The target is a carrier domain-containing protein from Bacillales.

Target sequence: MNKEKMIELVKVAINDVLNDEDKTITDSTKLFEDLDLDSTSIIELLMALEDNIPELSIDPEDLRAEHFESVNTLADYALNHMGEKVY

Starting nanobody, numbered sequentially along the chain: QVQLVESGGGLVQAGGSLRLSCAASGFTIINDINHWYRQAPGKEREWVAAIYNASGRTHYADSVKGRFTISRDNAKNTVYLQMNSLKPEDTAVYYCNVQRFYRGAREEEYWGQGTQVTVSS

Co-folded model of the target and the binder:
């Protein structure tokens, strides 16, 4: 899994949540400010990522707001949580 | 206005059980992450469990795995912690926490006031 592929998977998950095929999304798109997502939609987005990416293991203890700033930052978070969790 | 109210704490013998409740008001919890934390006297606050309310996915600290179960009732806007096989080491104030994310890379955590659990040997 590389950054470009993860960005595409994040975009797919965003479209699943928004159900809006016409919205333009880039890696710099801000999730709250540009897409008008709210706190409920952010959790739905996280669930969609987990469902679409079997190797992704979200750790609730380390999840922070900076991870949801943009498409790019969410992709970075997801890349850092691929595979078995080391605890 | 968001409020979390814990209940169900008390004094229990080792090996016993308690069920904690965390009732939320002022918001719907269904798409938030709910956590339980605990703090024993003289110790740092310790994470215990989490639930993603929409999916029902759960995560546990190793010290409670197999003994504690986190659950939710979205219709009652309430999260629970079923504590079985209690040990004196489980003695602590237990806190309910909701984690919520906002625009501008901001987050808020909402905390209850806590409920005391005391496990006697």
């Amino acid at each position: 899994m590389n950054k470009e592929k993860m960005i595409e998977l994040v975009k797919v998950a965003i479209n699943d949540v928004l159900n809006d095929e016409d919205k333009t999304i880039t890696d710099s798109t801000k999730l709250f400010e540009d897409l008008d997502l709210d706190s409920t939609s952010i959790i739905e987005l996280l669930m969609a990522l987990e469902d679409n990416i079997p190797e992704l293991s979200i750790d609730p203890e380390d999840l922070r707001a900076e991870h949801f700033e943009s498409v790019n930052t969410l992709a970075d978070y997801a890349l850092n949580h691929m595979g078995e969790k080391v605890y | 206005q968001v409020q979390l109210v814990e209940s169900g704490g008390g004094l229990v013998q080792a090996g016993g059980s308690l069920r904690l409740s965390c009732a939320a008001s002022g918001f719907t919890i269904i798409n938030d992450i709910n956590h339980w934390y605990r703090q024993a006297p003289g110790k740092e606050r310790e994470w215990v469990a989490a639930i993603y309310n929409a999916s029902g996915r759960t995560h546990y600290a190793d010290s409670v795995k197999g003994r504690f179960t986190i659950s939710r009732d979205n219709a009652k806007n309430t999260v629970y912690l079923q504590m079985n096989s209690l040990k004196p080491e489980d003695t602590a104030v237990y806190y309910c926490n909701v984690q919520r994310f906002y625009r501008g890379a901001r987050e808020e955590e909402y905390w209850g006031q806590g409920t005391q659990v005391t496990v006697s040997s």

All structures and outcomes here come from calculation, and no affinity has been measured.

## Mutant 1: D32S+Y52E+R106Y

D32S+Y52E+R106Y is predicted to weaken binding greatly, and no reliable complex emerges. In the starting design, the first reference, CDR2 Tyr52 lies against target Met47 and Pro60, while binder Asp32 and Arg106 only graze the target. Putting a charge on that nonpolar patch is the likeliest cause, though the replacements are not separated.

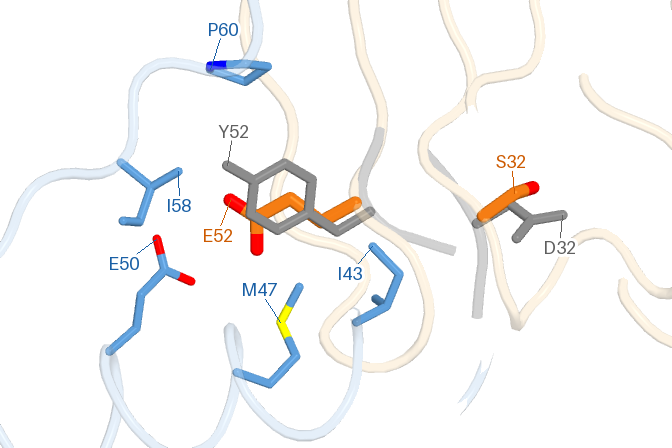
Y52E and D32S, overlaid on the reference pose, near target Ile43, Met47, Glu50 and Pro60, with old side chains gray, new ones orange and target residues blue. Dashes in these pictures mark polar contacts in a single prediction; some don't hold up in repeat predictions, and the text doesn't count them.

## Mutant 2: G104Y

G104Y is a predicted gain and becomes the reference. Gly104 in CDR3 hydrogen-bonds to target Glu33 through its backbone. Tyrosine keeps that bond and also rests against Glu33, so the benefit probably comes from the added contact surface.

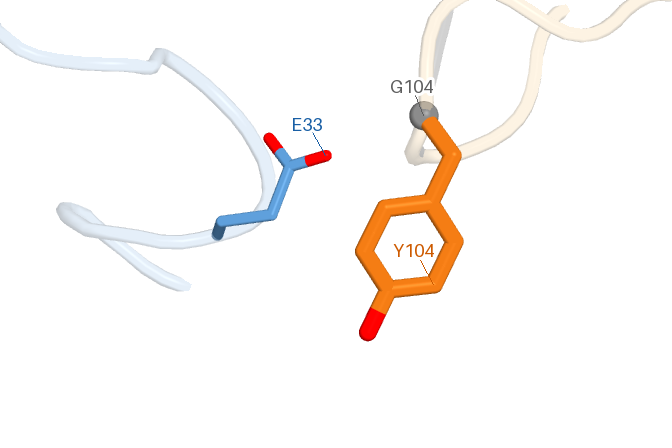
G104Y beside target Glu33.

## Mutant 3: N31S

The calculation disfavors N31S, and it is dropped. Asn31 in CDR1 hydrogen-bonds to target Thr40. Serine does the same and also touches target Ser39, so the contacts do not explain the loss.

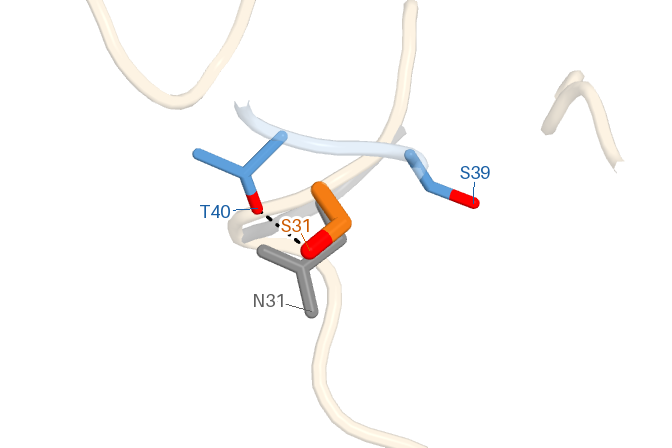
N31S beside target Ser39 and Thr40.

## Mutant 4: A50Q

A50Q is a large predicted loss, leaving no dependable pose. Ala50 in CDR2 sits against target Pro60. A longer, polar side chain may be hard to accommodate there in this version of the binder.

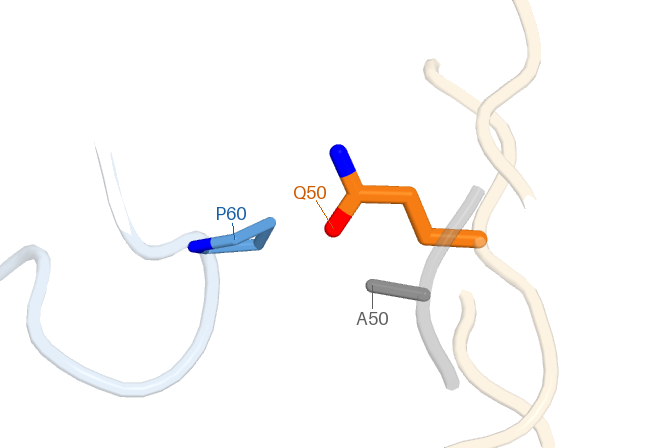
A50Q beside target Pro60.

## Mutant 5: H59W+R100S+A105P

H59W+R100S+A105P is expected to reduce affinity and is not kept. In CDR2, Trp59 retains the histidine's contact with target Pro60 and reaches Met47, while CDR3 positions 100 and 105 lose their marginal contacts. Elsewhere, binder Tyr52 leaves target Leu46, Arg57 loses its salt bridge to target Asp51, and Tyr104 loses its backbone bond to target Glu33. These losses appear to outweigh the tryptophan's extra packing.

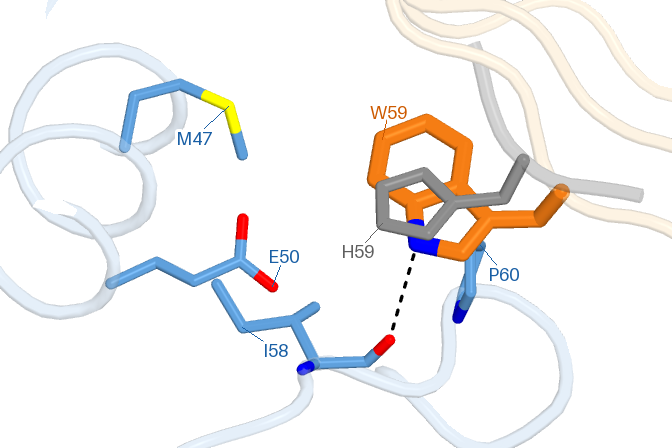
H59W among target Met47, Glu50, Ile58 and Pro60.

## Mutant 6: N31H+A54H+Y104E

N31H+A54H+Y104E is disfavored by the calculation, so the reference stands. His31 touches target Thr40 without the asparagine's hydrogen bond, and His54 in CDR2 finds no lasting partner. Glu104 gives up the tyrosine's packing and backbone bond at target Glu33, plausibly through repulsion between the acids, though its share of the loss is unknown.

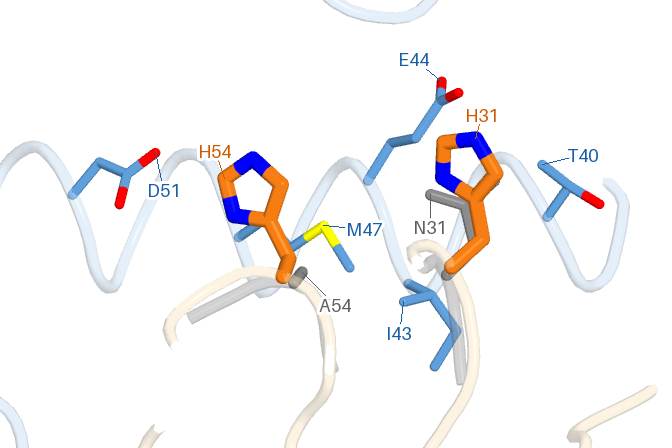
N31H and A54H near target Thr40, Ile43 and Met47, with the old binder overlaid on the new pose.

## Mutant 7: N31L+H35D+S55A

Predicted binding falls sharply with N31L+H35D+S55A, which cannot be placed reliably. Leucine cannot reproduce the side-chain hydrogen bond from binder Asn31 to target Thr40, and aspartate brings a charge to where CDR1 His35 meets target Pro60. Either could be costly. Ser55 in CDR2 only brushes target Met47.

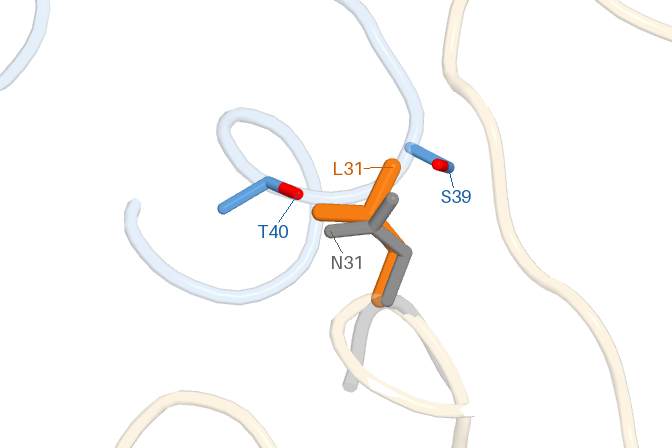
N31L, overlaid on the reference pose, beside target Ser39 and Thr40.

## Mutant 8: N31S+S55A+Y102L

N31S+S55A+Y102L is predicted to strengthen binding, and all three replacements enter the reference. Binder Ser31 both hydrogen-bonds to and packs against target Thr40. Ala55 has no consistent contact, CDR3 Leu102 skims target Phe32 and Ser39, and binder Glu107 loses its packing on target Arg64. These shifts do not clearly account for the gain. Since N31S alone is disfavored, the benefit presumably depends on one or both of its companions.

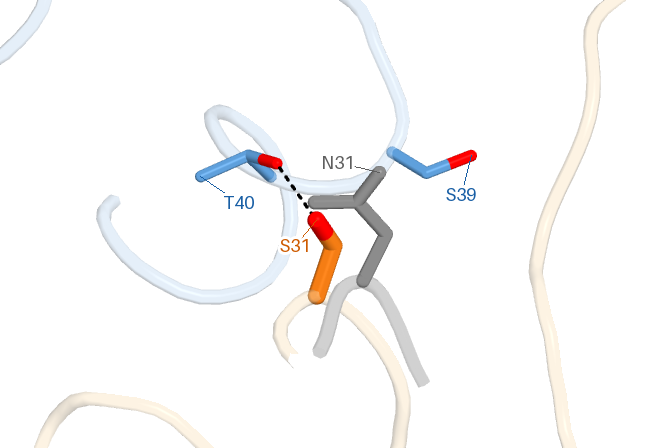
N31S next to target Ser39 and Thr40.

## Mutant 9: Y52W+R100L+F101M

The calculation strongly disfavors Y52W+R100L+F101M and finds no credible pose. In the reference, binder Tyr52 covers target Ile43, Met47 and Pro60, and CDR3 Phe101 nestles among target Leu63, Arg64, Ala65 and Phe68. Binder Arg100 is peripheral. Reshaping both aromatic side chains at once probably spoils the fit.

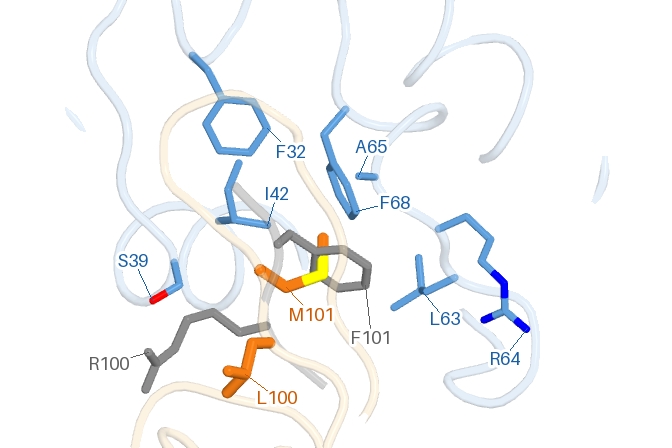
F101M and R100L near target Phe32, Ser39, Leu63 and Phe68.

## Mutant 10: F101V

F101V is expected to reduce affinity severely, and the pose is again uncertain. Binder Phe101 fills the site around target Leu63 and Phe68 while its backbone bonds to target Ser39. Valine is hydrophobic but short and branched, which suggests that this site needs the reach and shape of the ring.

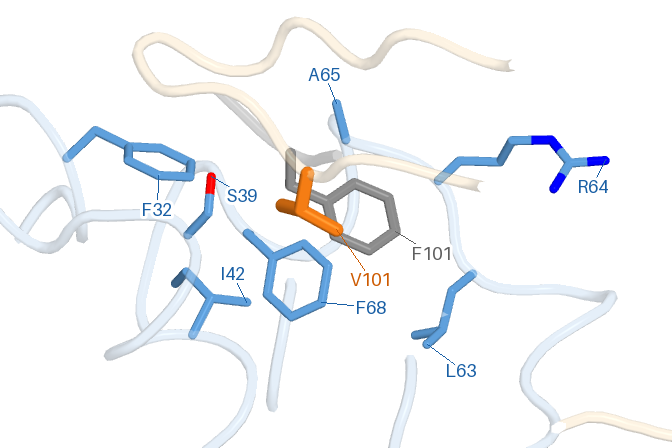
F101V facing target Ile42, Leu63, Arg64, Ala65 and Phe68.

## Mutant 11: A50Q+N53T

A50Q+N53T is favored by the calculation and becomes the reference. Binder Gln50 packs against target Pro60, from which binder His35 and His59 withdraw, and Phe101 gains contact with target Ile42 and Ile43. CDR2 position 53 has no stable contact before or after.

A small reseating of the binder may explain the gain. A50Q alone is a large predicted loss in mutant 4, so the difference may lie in N53T, the replacements adopted since then, or both.

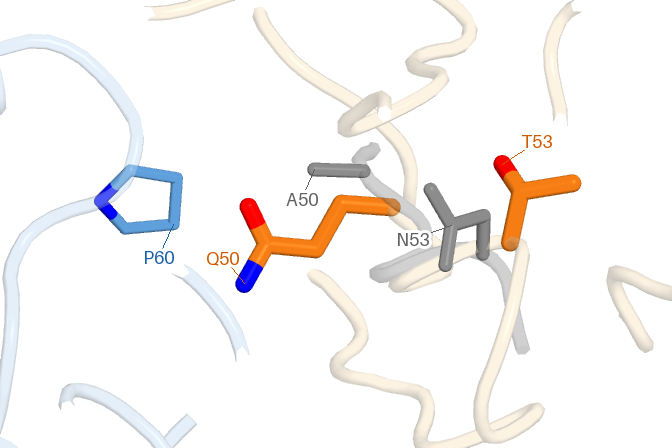
A50Q and N53T, with target Pro60.

## Mutant 12: Y52L

Y52L brings a large predicted loss and no trustworthy complex. Binder Tyr52 now spans target Ile43, Leu46, Met47 and Glu50, and hydrogen-bonds to Glu50. Leucine lacks both the broad ring and the hydroxyl, so hydrophobicity alone seems insufficient.

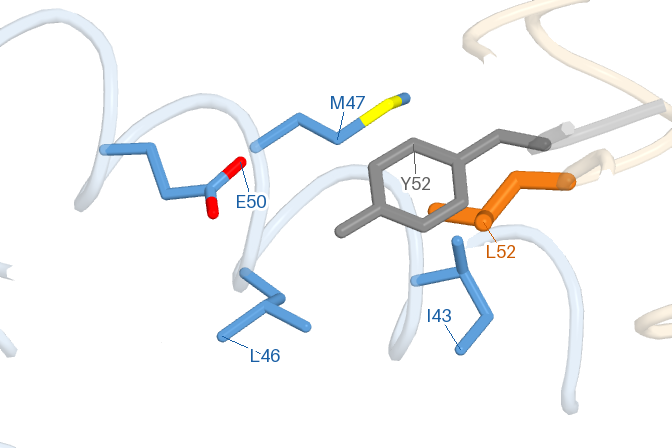
Y52L facing target Ile43, Leu46, Met47 and Glu50.

## Mutant 13: N34T+A54I

N34T+A54I leaves predicted binding about the same and is not adopted. CDR1 position 34 stays out of contact, while Ile54 reaches target Thr40. Binder His59 gains a hydrogen bond to target Glu50, and Arg100 packs against target Ser39. These additions bring no evident benefit.

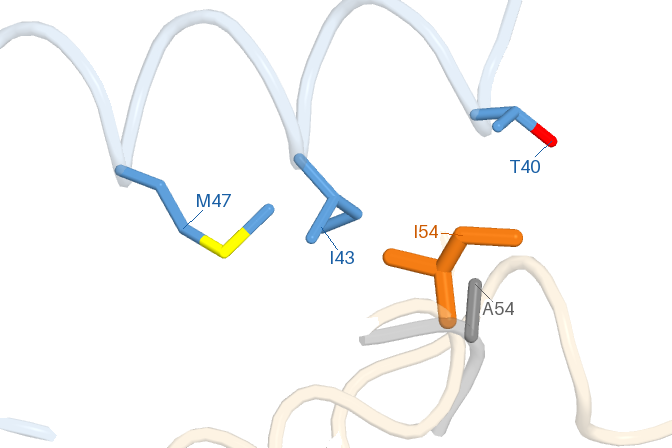
A54I near target Thr40, Ile43 and Met47.

## Mutant 14: N34T+A54I+R103K

N34T+A54I+R103K is also neutral in the calculation, and the reference is unchanged. Binder Ile54 touches target Thr40 and Ile43. In CDR3, Lys103 keeps the arginine's packing on target Phe32 but loses both the Glu33 contact and the salt bridge to Asp36. Comparison with mutant 13 suggests that this bridge is dispensable, at least with lysine in place.

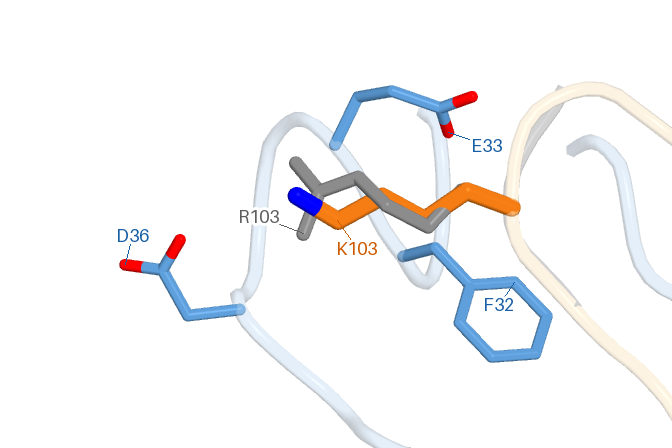
R103K near target Phe32, Glu33 and Asp36.

## Mutant 15: S31N+Q99R+Y104S

S31N+Q99R+Y104S is predicted to weaken binding markedly and is set aside. CDR3 Gln99 hydrogen-bonds to the backbone of target Leu63, whereas arginine bonds to that of Pro60 and brings its charge close to target Arg64. Binder Asn31 still touches target Thr40, and Ser104 trades packing on target Glu33 for another hydrogen bond.

Binder Gln50 also leaves target Pro60, Tyr52 leaves Leu46, and Phe101 loses its bond to Ser39. Charge repulsion and poorer packing may both contribute.

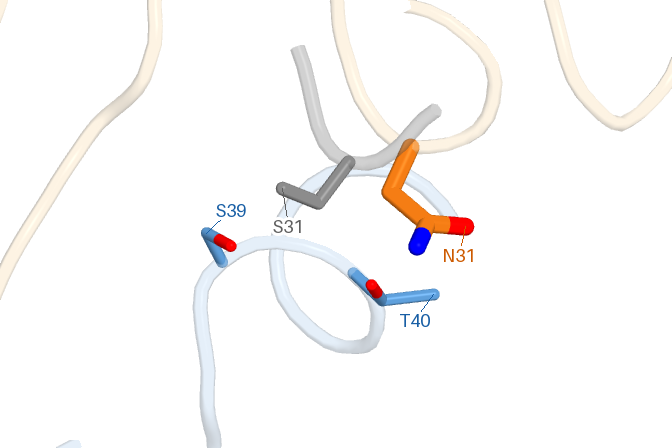
S31N beside target Ser39 and Thr40.

## Mutant 16: R57L

With R57L, expected affinity drops steeply and no convincing pose remains. CDR2 Arg57 forms salt bridges with target Glu50 and Asp51, lies along Met47 and hydrogen-bonds to its backbone. Leucine could offer only packing, so the polar interactions with this acidic helix are probably what matter.

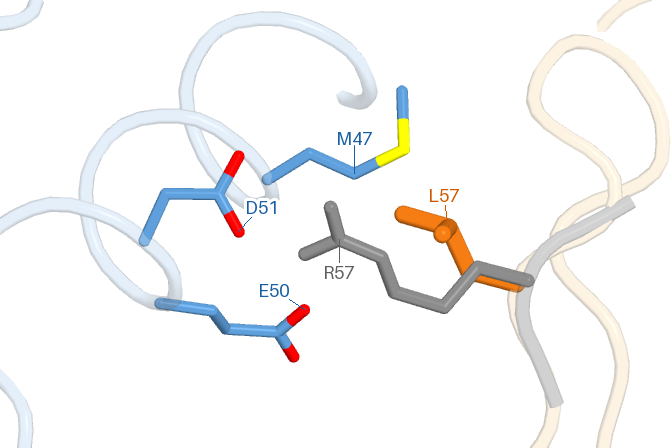
R57L, overlaid on the reference pose, near target Met47, Glu50 and Asp51.

## Mutant 17: Q99R+L102Y+Y104G

Q99R+L102Y+Y104G is strongly disfavored by the calculation and is not retained. Binder Arg99 bonds to the backbones of target Pro60 and Leu63 but again approaches Arg64. Tyr102 remains marginal, and Gly104 keeps only the backbone bond to target Glu33. Binder Gln50, Tyr52 and Phe101 lose their packing on target Pro60, Leu46 and Ile42, respectively.

The resemblance to mutant 15 implicates Q99R, but both mutants also remove Tyr104, so the effects cannot be separated.

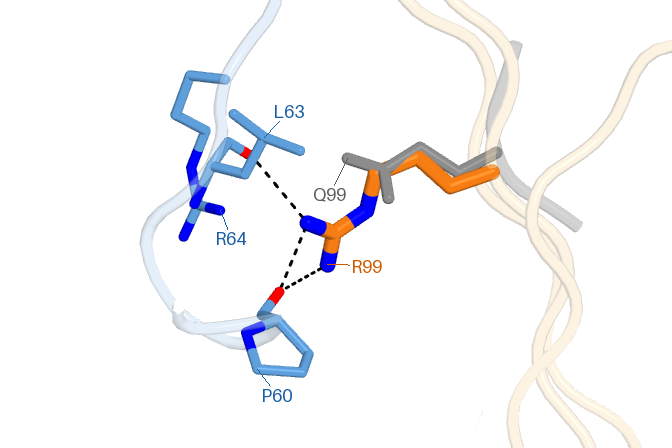
Q99R near target Pro60, Leu63 and Arg64.

## The resulting design

The best design overall is mutant 11, which carries N31S+A50Q+N53T+S55A+Y102L+G104Y. It is predicted to bind far more strongly than the starting nanobody, and its interface is modelled with confidence.

Final sequence: QVQLVESGGGLVQAGGSLRLSCAASGFTIISDINHWYRQAPGKEREWVAQIYTAAGRTHYADSVKGRFTISRDNAKNTVYLQMNSLKPEDTAVYYCNVQRFLRYAREEEYWGQGTQVTVSS

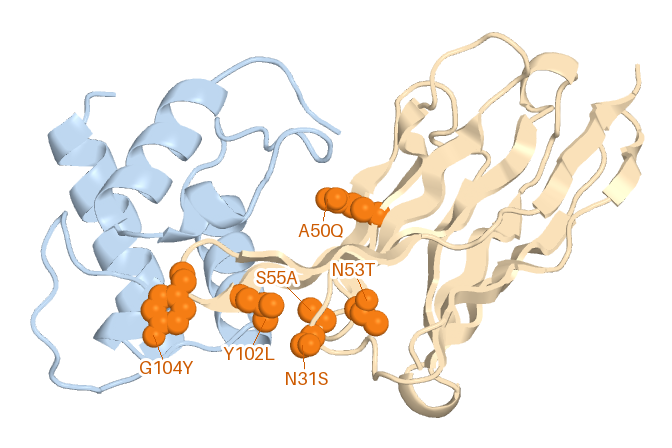
The final complex, with the target pale blue, the binder pale orange and side chains that differ from the start as orange spheres.

## What the predictions favor

The predictions favor phenylalanine at binder position 101, among target Ile42, Ile43, Leu63 and Phe68, and tyrosine at 52, across target Ile43, Leu46, Met47 and Glu50. They also favor arginine at 57, facing target Glu50 and Asp51. Aliphatic replacements tested singly at these positions each bring a large predicted loss.

Around this core, tyrosine is preferred to glycine at binder position 104, against target Glu33. Gln99 is worth keeping for its bond to the backbone of target Leu63, as are the unvaried Ile33, Trp47 and Glu107, which meet target Ile43, Pro60 and Ala65, respectively. Position 103 tolerates lysine as well as arginine. Binder Ser31 and Gln50 are favored only in combination with other replacements and should be transferred with them.

On less direct evidence, avoid positive charge near target Arg64 and acidic side chains against target Glu33 or the Met47 and Pro60 patch. Extra peripheral contacts, such as those of binder Ile54, offer no predicted gain in the combinations tried.